The target was a DUF1653 domain-containing protein from the Terrabacteria group.

Target sequence: MQELQIGRVYRHFKGDYYLVEGLAHDSESGVPCVIYRKLYGDGGLWVRPLEMFLSRVDREKYPEVRQEYRFQLQEIASVAHHGE

Starting antibody Fv, with heavy (HC) and light (LC) chains each numbered sequentially: VH: QVQLVQSGAEVKKPGASVKVSCKASGYTFIVHNMHWVRQAPGQGLEWMGTIFVVDGITNYAQKFQGRVSMTRDTSTSTVYMELSSLRYEDTAVYYCARFTPTYSDDGEGIKTVYIDYWGQGTLVTVSS VL: QSVLTQPASVSGSPGQSITISCTGTSSDIGNLDYLSWYQQHPGKAPKLMIYEVSKRPSGVSSRFSGSKSGNTASLTISGLQAEDEADYYCFSKGKNLKYVFGGGTKLTVL

Computed backbone of the complex, before any changes:
């Protein structure tokens, strides 16, 4: 369904932005997890199970949220400086 | 609706190899690992190994190390198990079995892992 | 043989309760927190009956229950019915993300 894009920016439905930096396995269970960095505050590195990172907003708990996914891929252009 | 559909039965000679496929549908393929499990006639279930679908890394039962290879193709949502240097005792039904986690209420913790769906099984017969 | 030991067979009469045990016999198997149970009828793929020791998936009868005490897990089937006649396997995570099935138990309904 939604596919994870490493190296891209995602917006959490509560308003904050994150950079997805990679994937890893949870050492206890083997479950795939997303490694992502806060683009605010101290810039800390965090982890969440991949399925939960890709999951949809709970409409019963957050009926006012217009964003479909809990973390929504942002269309931020990767633009090199054109010209000299 | 989750489905795991395996390739058809195979007859092989001792020393040959067999490659069984398992096509997954109805879920996000990369968020679930996949087990391979076999069952010889009249015998119990035997775990062979797990493929970590997100990146293709594998973890094999010691008994099969060196003879088994598990791979996946994310573009077709298919996992494969290849068993080489076949022996008569490798005659069995081979199953793919979906690895499934459950999560804490906040979604940040992992509570358990288990098998929730099984393929229909692929009979591999090793005979001369 | 298996580090999860099950009795080879158990039997009961219709309407009775029976219990199938699954005992971890090695430190490699840990505390059985990830223990699950599977039912298999002849010629069919296994079916999940219990996960996380005692949880029942949707569609599984409440006659099936699971528990553990120490290094032994138990599957209990109450109100035994003819269709419960099958093989039953426990399954658990061991060390280094290795997994193991118990040897299996044949349940006969007399």
């Amino acid at each position: 369904m939604q596919e994870l894009q490493i190296g891209r920016v995602y917006r959490h439905f509560k308003g904050d932005y994150y950079l997805v930096e990679g994937l890893a396995h949870d050492s206890e269970s083997g479950v795939p997890c997303v490694i992502y960095r806060k683009l605010y505050g101290d810039g800390g590195l965090w982890v969440r199970p991949l399925e939960m990172f890709l999951s949809r907003v709970d409409r019963e708990k957050y009926p006012e949220v217009r964003q479909e996914y809990r973390f929504q891929l942002q269309e931020i252009a990767s633009v090199a400086h054109h010209g000299e | 609706q989750v489905q795991l559909v395996q390739s058809g039965a195979e007859v092989k000679k001792p020393g040959a190899s067999v490659k069984v496929s398992c096509k997954a549908s109805g879920y996000t393929f990369i968020v679930h690992n996949m087990h391979w499990v076999r069952q010889a006639p009249g015998q119990g279930l035997e775990w062979m190994g797990t493929i970590f679908v997100v990146d293709g890394i594998t973890n094999y039962a010691q008994k099969f190390q060196g003879r088994v290879s598990m791979t996946r193709d994310t573009s077709t949502s298919t996992v494969y198990m290849e068993l080489s240097s076949l022996r008569y005792e490798d005659t069995a039904v081979y199953y793919c079995a979906r690895f499934t986690p459950t999560y804490s209420d906040d979604g940040e913790g992992i509570k358990t892992v288990y098998i929730d769906y099984w393929g229909q099984g692929t009979l591999v017969t090793v005979s001369s | 043989q298996s580090v999860l030991t099950q009795p080879a067979s158990v039997s009961g009469s219709p309407g009775q309760s029976i219990t199938i045990s699954c005992t971890g016999t090695s430190s490699d198997i840990g505390n059985l927190d990830y223990l699950s149970w599977y039912q298999q009828h002849p010629g069919k793929a296994p079916k999940l009956m219990i996960y996380e020791v005692s949880k029942r998936p949707s569609g599984v009868s409440s006659r099936f229950s699971g528990s553990k005490s120490g290094n032994t897990a138990s599957l209990t089937i109450s109100g035994l019915q003819a269709e419960d006649e099958a093989d039953y396997y426990c399954f658990s995570k061991g060390k280094n993300l290795k997994y193991v099935f118990g040897g299996g138990t044949k349940l006969t309904v007399l």

Every effect on binding reported here came from a calculation rather than an experiment, and the structures were likewise computed.

## Design 1

The substitutions HC Thr28Ile, HC Phe52Leu and HC Phe99Arg together ranked far worse than the starting design. HC Phe52 had rested against target His25 and HC Phe99 against target Val31, while HC Thr28 had grazed target Met1. Removing two aromatic rings and placing a charge near a valine may have weakened nonpolar packing, but the variant could not be positioned reliably. The starting design was retained.

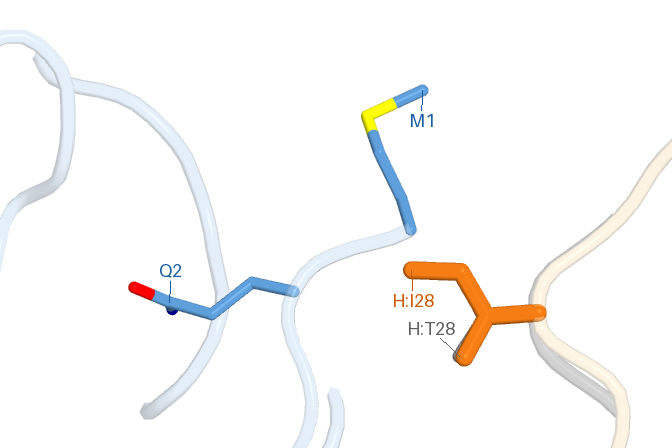
HC Thr28Ile is shown near target Met1 and Gln2, with the old side chain gray, the new one orange and target residues blue. Throughout, dashed lines are the polar contacts of just the one model drawn; a bond that most other predictions lack is treated as absent in the text.

## Design 2

HC Tyr114His, in CDR-H3, was predicted to boost binding. Neither side chain made lasting contact with the target, so the effect was probably indirect. Elsewhere, LC Tyr34 gained a hydrogen bond to the backbone of target Glu28, while HC Tyr103 stopped packing against target Glu51 but kept its hydrogen bond to it. This became the best design so far, and HC His114 was carried forward.

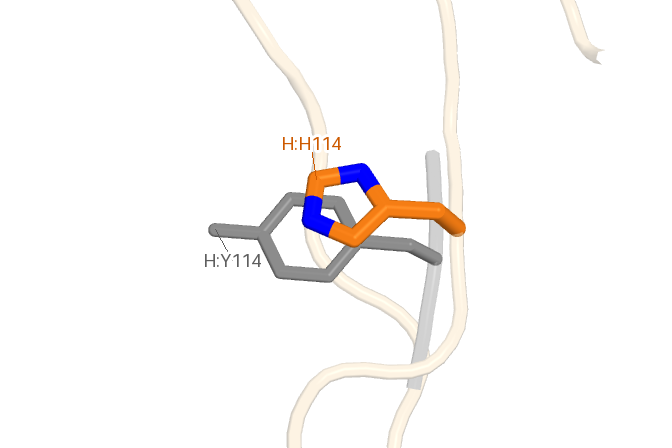
HC Tyr114His is shown with no target residue close enough to draw.

## Design 3

Combining HC His32Glu, HC Ile110Leu and LC Tyr34Phe was expected to reduce affinity sharply. HC Ile110 had nestled against target Asp26, Val31 and Pro49, LC Tyr34 had engaged target Glu28 and Ser29, and HC His32 had brushed target Glu51. None of the replacements held a contact, and the binder shifted, also losing interactions at HC Ile30, Asn33 and Pro101. Repulsion between glutamates, altered branching and the missing tyrosine hydroxyl were all possible causes.

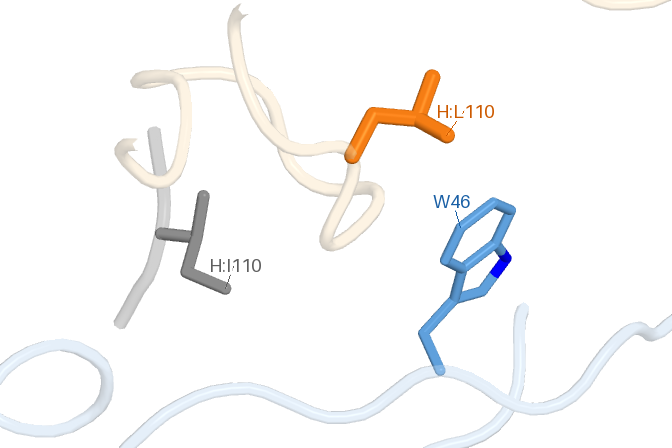
HC Ile110Leu is shown with target Trp46.

## Design 4

With HC Ile30Val, HC Asn33Leu and LC Tyr34Thr, the antibody ranked much lower than the best design so far. No dependable complex emerged, leaving only the earlier contacts as a guide. Leucine could not reproduce a side-chain hydrogen bond from HC Asn33 to the backbone of target Gly30. The shorter valine and threonine may also have fallen short of target Leu50 and Glu28, respectively.

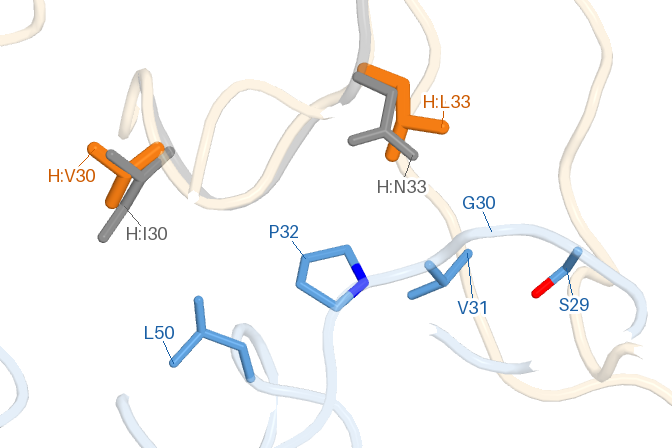
HC Asn33Leu and HC Ile30Val appear with target Ser29, Gly30, Val31, Pro32 and Leu50.

## Design 5

HC Asn33Tyr, HC Tyr103Glu and LC Leu97Gln were jointly predicted to be highly damaging. HC Tyr103 had lain against target Pro49 and Met52 and hydrogen-bonded to target Glu51, which a glutamate would tend to repel. The other substitutions added bulk where HC Asn33 had bonded to target Gly30, and polarity where LC Leu97 had covered target Ser29 and Gly30. The new contacts could not be established.

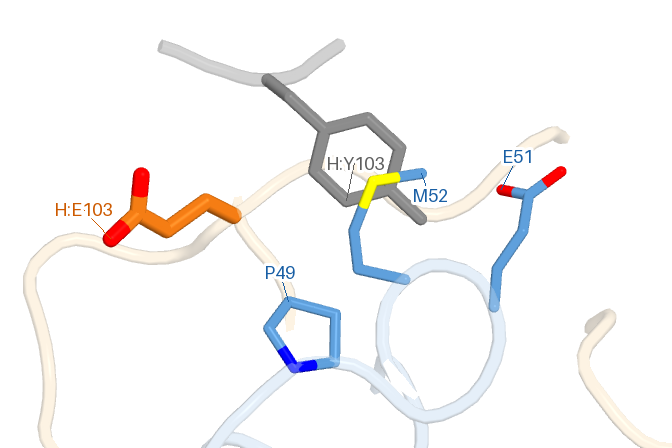
HC Tyr103Glu is shown beside target Pro49, Glu51 and Met52.

## Design 6

The combination of HC Val54Ser, HC Asp55Tyr and HC Ile110Thr ranked far worse. In CDR-H2, HC Val54 had touched target Pro32 and HC Asp55 had hydrogen-bonded to target His25. The variant's placement was uncertain, but that bond may have been lost, and serine and threonine offered less nonpolar surface to target Pro32, Val31 and Pro49.

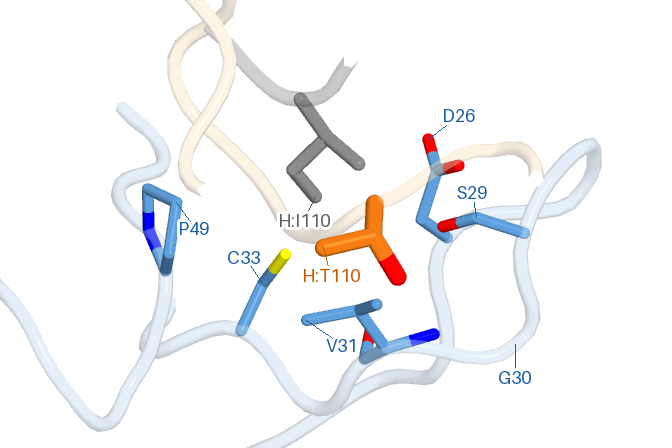
HC Ile110Thr appears among target residues including Asp26, Val31 and Pro49.

## Design 7

Introducing HC Thr28Asn, HC Pro101Val and HC Tyr103Arg was predicted to diminish binding greatly. HC Thr28 had packed against target Met1, and HC Pro101 against target Val31. Arginine might in principle have paired with target Glu51, but no trustworthy arrangement was found. Losing the proline's restraint on CDR-H3, or the tyrosine ring over target Pro49 and Met52, may have outweighed any attraction.

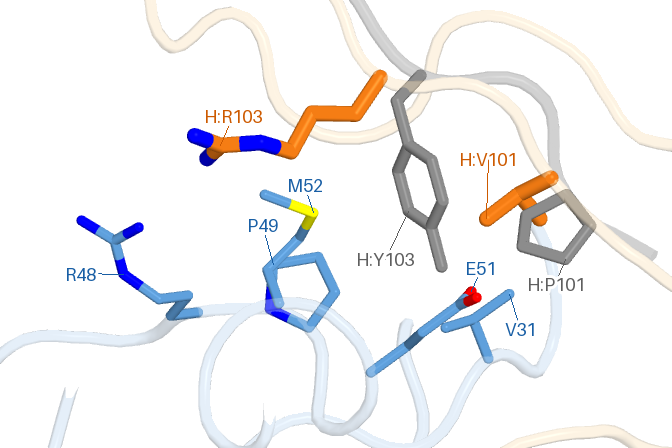
HC Tyr103Arg and HC Pro101Val are shown with target Val31, Arg48, Pro49, Glu51 and Met52.

## Design 8

A design bearing HC Asp55Gly, HC Gly107Arg and LC Leu97Thr ranked much lower. Glycine removed the side chain that had bonded to target His25, and threonine offered less cover for target Ser29 and Gly30. Arginine added a long, charged group where HC Gly107 had just reached target Met52. Without a reliable model of the complex, these remained only candidate explanations.

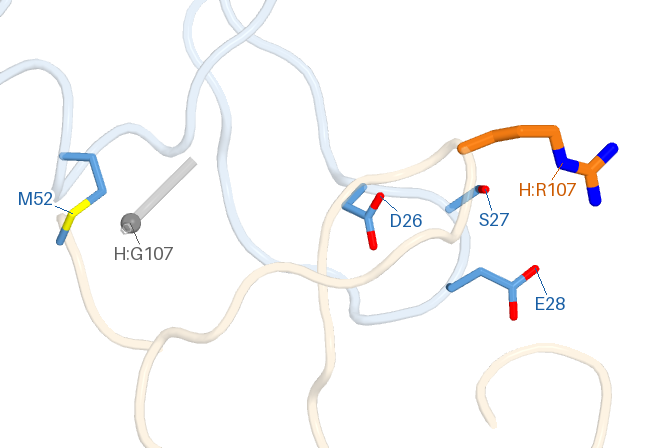
HC Gly107Arg is drawn with target Asp26, Ser27, Glu28 and Met52.

## Design 9

Together, HC Ile57Arg, HC Thr112Asp and LC Lys98Ile were expected to reduce affinity substantially. Of the original residues, only HC Ile57 had held a contact, against target His25. The antibody adopted a different orientation in which none of the new residues consistently met the target. All three substitutions altered charge and may have disturbed the loops, but the contacts did not identify a cause.

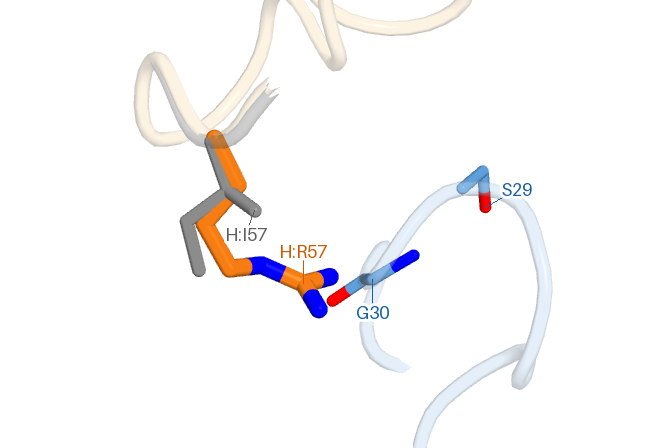
HC Ile57Arg is shown with target Ser29 and Gly30.

## Design 10

HC Thr28Phe, HC Asp55Gly and HC Ile110Leu gave a design that ranked far worse. The old residues had contacted target Met1, target His25 and the patch around target Val31, respectively, and their replacements could not be placed with confidence. Leucine is about as hydrophobic as isoleucine but branches differently, so shape may have mattered at HC position 110. As in design 3, however, that substitution was not tested alone.

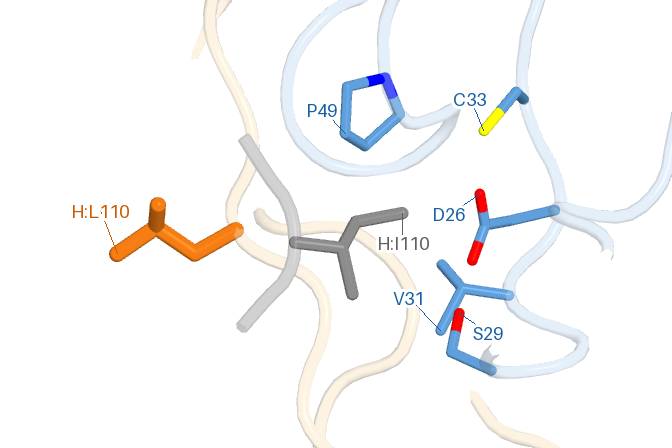
HC Ile110Leu appears with target Asp26, Ser29, Val31, Cys33 and Pro49.

## Design 11

The set HC Val113Ala, LC Tyr34Asn and LC Leu97Phe was predicted to be severely damaging. All three original residues had bordered target Ser29, although HC Val113 touched it only lightly. Shrinking two side chains and enlarging the third may have spoiled the fit around the target loop from Glu28 to Gly30. The modelled complex was too uncertain to confirm this.

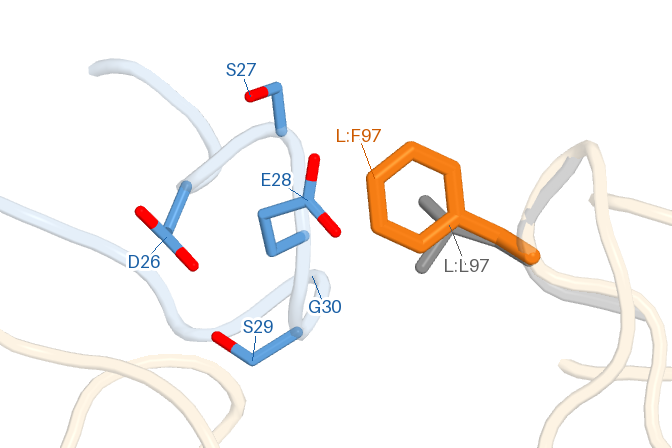
LC Leu97Phe is shown beside the target segment from Asp26 to Gly30.

## Design 12

On its own, HC Val31Thr ranked far lower than the best design so far. This CDR-H1 valine had packed against target Leu50 and Glu51. Threonine has nearly the same shape, with a hydroxyl in place of one methyl group, yet the variant yielded no convincing complex. The contacts did not explain so large an effect.

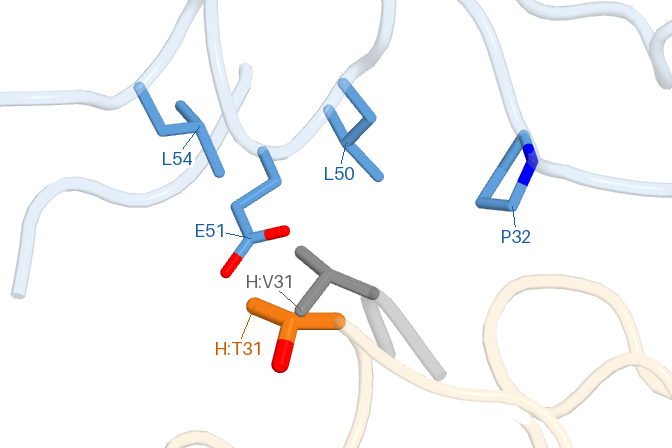
HC Val31Thr is drawn with target Pro32, Leu50, Glu51 and Leu54.

## Design 13

The single substitution LC Tyr34Ser was predicted to diminish binding markedly. Tyrosine had hydrogen-bonded to the backbone of target Glu28 and leaned on target Ser29, whereas serine made no persistent contact. The binder also shifted, and HC Thr28 lost its packing against target Met1. Since serine retained a hydroxyl, the reach and surface of the ring probably mattered.

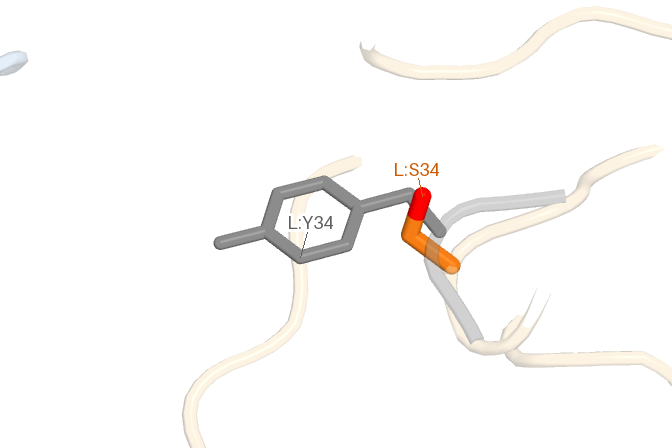
LC Tyr34Ser is shown with no target residue within drawing distance.

## Design 14

When HC Thr28Tyr, HC Val113Thr and LC Tyr99Val were combined, the design ranked much worse. HC Thr28 had rested on target Met1, while HC Val113 had skimmed target Ser29 and Val31, and LC Tyr99 had skimmed target Ser29. No reliable binding geometry was obtained. These modest contacts explained little, although the two CDR3 residues may have supported the surrounding loops.

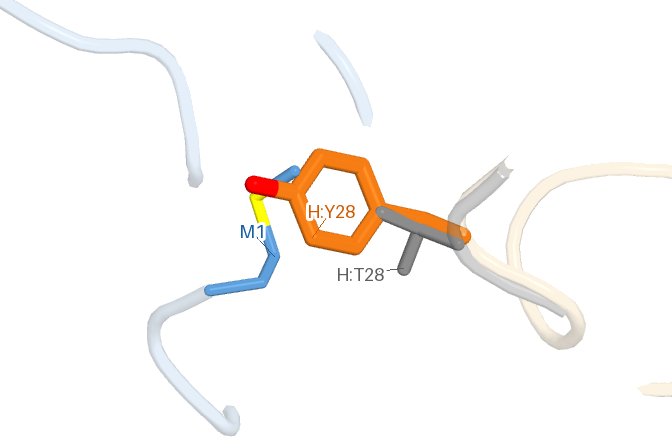
HC Thr28Tyr appears next to target Met1.

## Design 15

HC Val54Thr, HC Ile110Arg and LC Leu97Phe were together expected to reduce affinity greatly. The antibody sat differently on the target: HC Arg110 lay against target Trp46 instead of Asp26, Val31 and Pro49, and HC Thr54 grazed target Glu28 instead of packing against Pro32. LC Phe97 had no stable partner. A long, charged side chain may have been ill suited to the largely nonpolar site of HC Ile110.

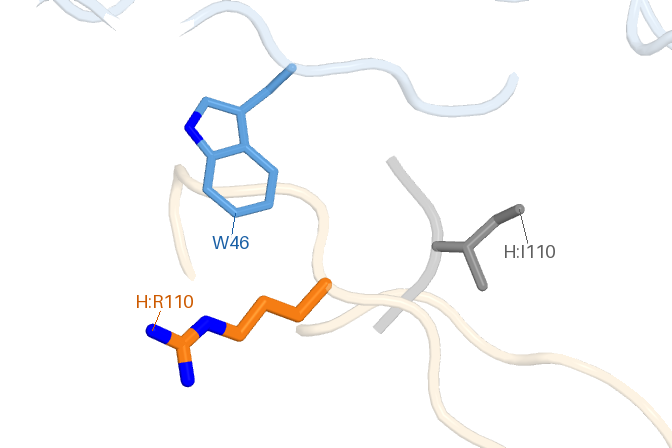
HC Ile110Arg is drawn with target Trp46.

## Design 16

The combination of HC Val31Thr, HC Phe99Glu and HC Asp105Ser was predicted to be advantageous. HC Thr31 kept valine's contacts with target Leu50 and Glu51. HC Glu99 lightly touched target Ser29, whereas the phenylalanine had by then lacked a lasting contact, and HC position 105 had none before or after. HC His32 and HC Tyr103 gained packing against target Glu51, while LC Tyr34 lost its hydrogen bond to target Glu28.

Because HC Val31Thr alone had ranked far lower, its effect apparently depended on one or both CDR-H3 substitutions, and no single change could be credited. All three were carried forward with HC His114 as the best design so far.

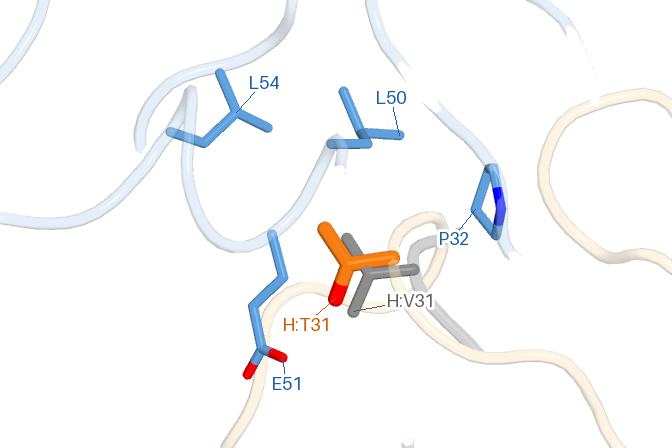
HC Val31Thr is shown among target Pro32, Leu50, Glu51 and Leu54.

## Design 17

HC Thr31Asn ranked far worse than design 16. Asparagine still met target Glu51 but no longer packed against target Leu50, and neighbouring HC His32 lost its packing against target Glu51. Valine and threonine both branch at the beta carbon and offer a methyl group, which probably suited the leucine better than a polar amide did.

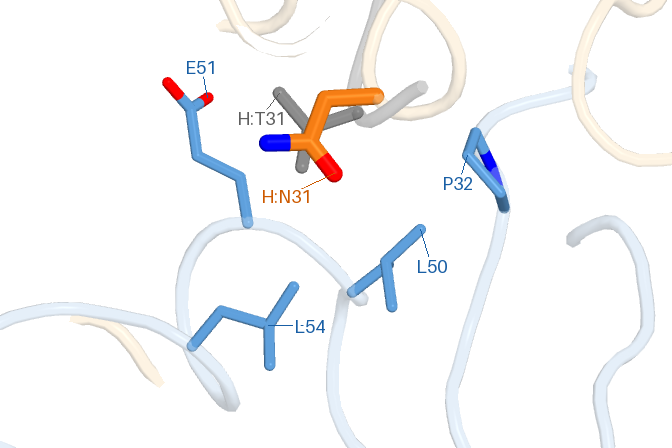
HC Thr31Asn appears with target Pro32, Leu50, Glu51 and Leu54.

## Design 18

Adding HC Ile30Gly, HC Val54Tyr and HC Ile110Pro to design 16 was predicted to diminish binding strongly. HC Gly30 only brushed target Pro32 and Leu50, giving up isoleucine's packing on the latter. HC Tyr54 kept contact with target Leu23 but traded Pro32 for Leu50, and HC Pro110 retained target Val31 and Pro49 but lost Asp26. HC Glu108 also stopped packing against target Arg48, perhaps because proline reshaped CDR-H3. A contact gained between LC Leu97 and target Gly30 evidently did not compensate.

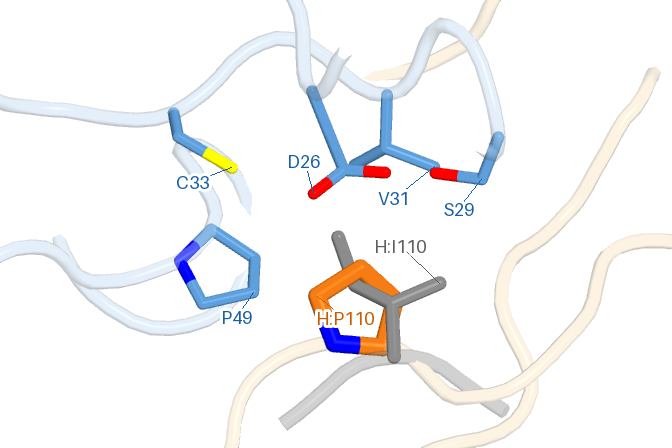
HC Ile110Pro is shown with target Asp26, Ser29, Val31, Cys33 and Pro49.

## What the predictions favored

Design 16 was the best overall, carrying HC Val31Thr, HC Phe99Glu, HC Asp105Ser and HC Tyr114His. It ranked far higher than the starting design, and its interface was predicted with moderate confidence.

Final sequence: VH: QVQLVQSGAEVKKPGASVKVSCKASGYTFITHNMHWVRQAPGQGLEWMGTIFVVDGITNYAQKFQGRVSMTRDTSTSTVYMELSSLRYEDTAVYYCARETPTYSSDGEGIKTVHIDYWGQGTLVTVSS VL: QSVLTQPASVSGSPGQSITISCTGTSSDIGNLDYLSWYQQHPGKAPKLMIYEVSKRPSGVSSRFSGSKSGNTASLTISGLQAEDEADYYCFSKGKNLKYVFGGGTKLTVL

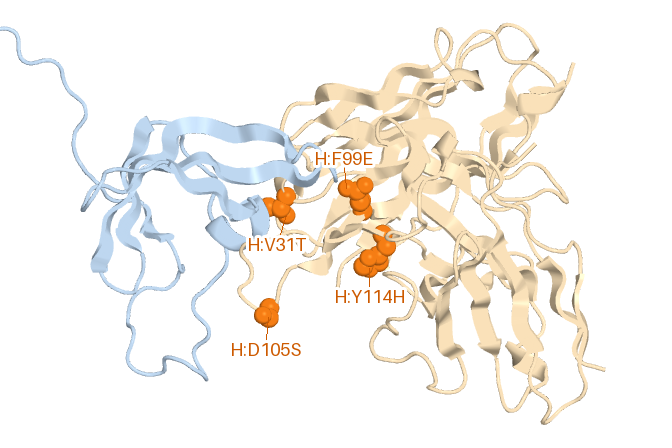
The final complex is shown with the target pale blue, the binder pale orange and the side chains that differ from the start as orange spheres.

The predictions favored compact, largely nonpolar side chains over the target's hydrophobic surface: HC Ile30 and Thr31 at target Leu50, HC Val54 at target Leu23 and Pro32, and HC Pro101 and Ile110 around target Val31. Rings supplied broader contacts, with HC Phe52 at target His25 and Gly30, HC His32 at target Glu51, and HC Tyr103 across target Pro49, Glu51 and Met52. LC Tyr34 and Leu97 covered target Ser29.

Polar partners completed the modelled interface. HC Asn33 and LC Lys93 hydrogen-bonded to the target backbone at Gly30 and Glu28, respectively, HC Asp55 to target His25, and HC Tyr103 to target Glu51. HC Glu108 formed a salt bridge with target Arg48.

Single substitutions gave the clearest preferences: histidine over tyrosine at HC position 114, tyrosine over serine at LC position 34, and threonine over asparagine at HC position 31, where threonine was favored only alongside HC Glu99 and Ser105. The predictions also argued against replacing HC Ile110, putting a charge at HC position 103, or removing the hydrogen-bonding groups of HC Asn33 and Asp55, although those cautions rested on combined substitutions and were less certain.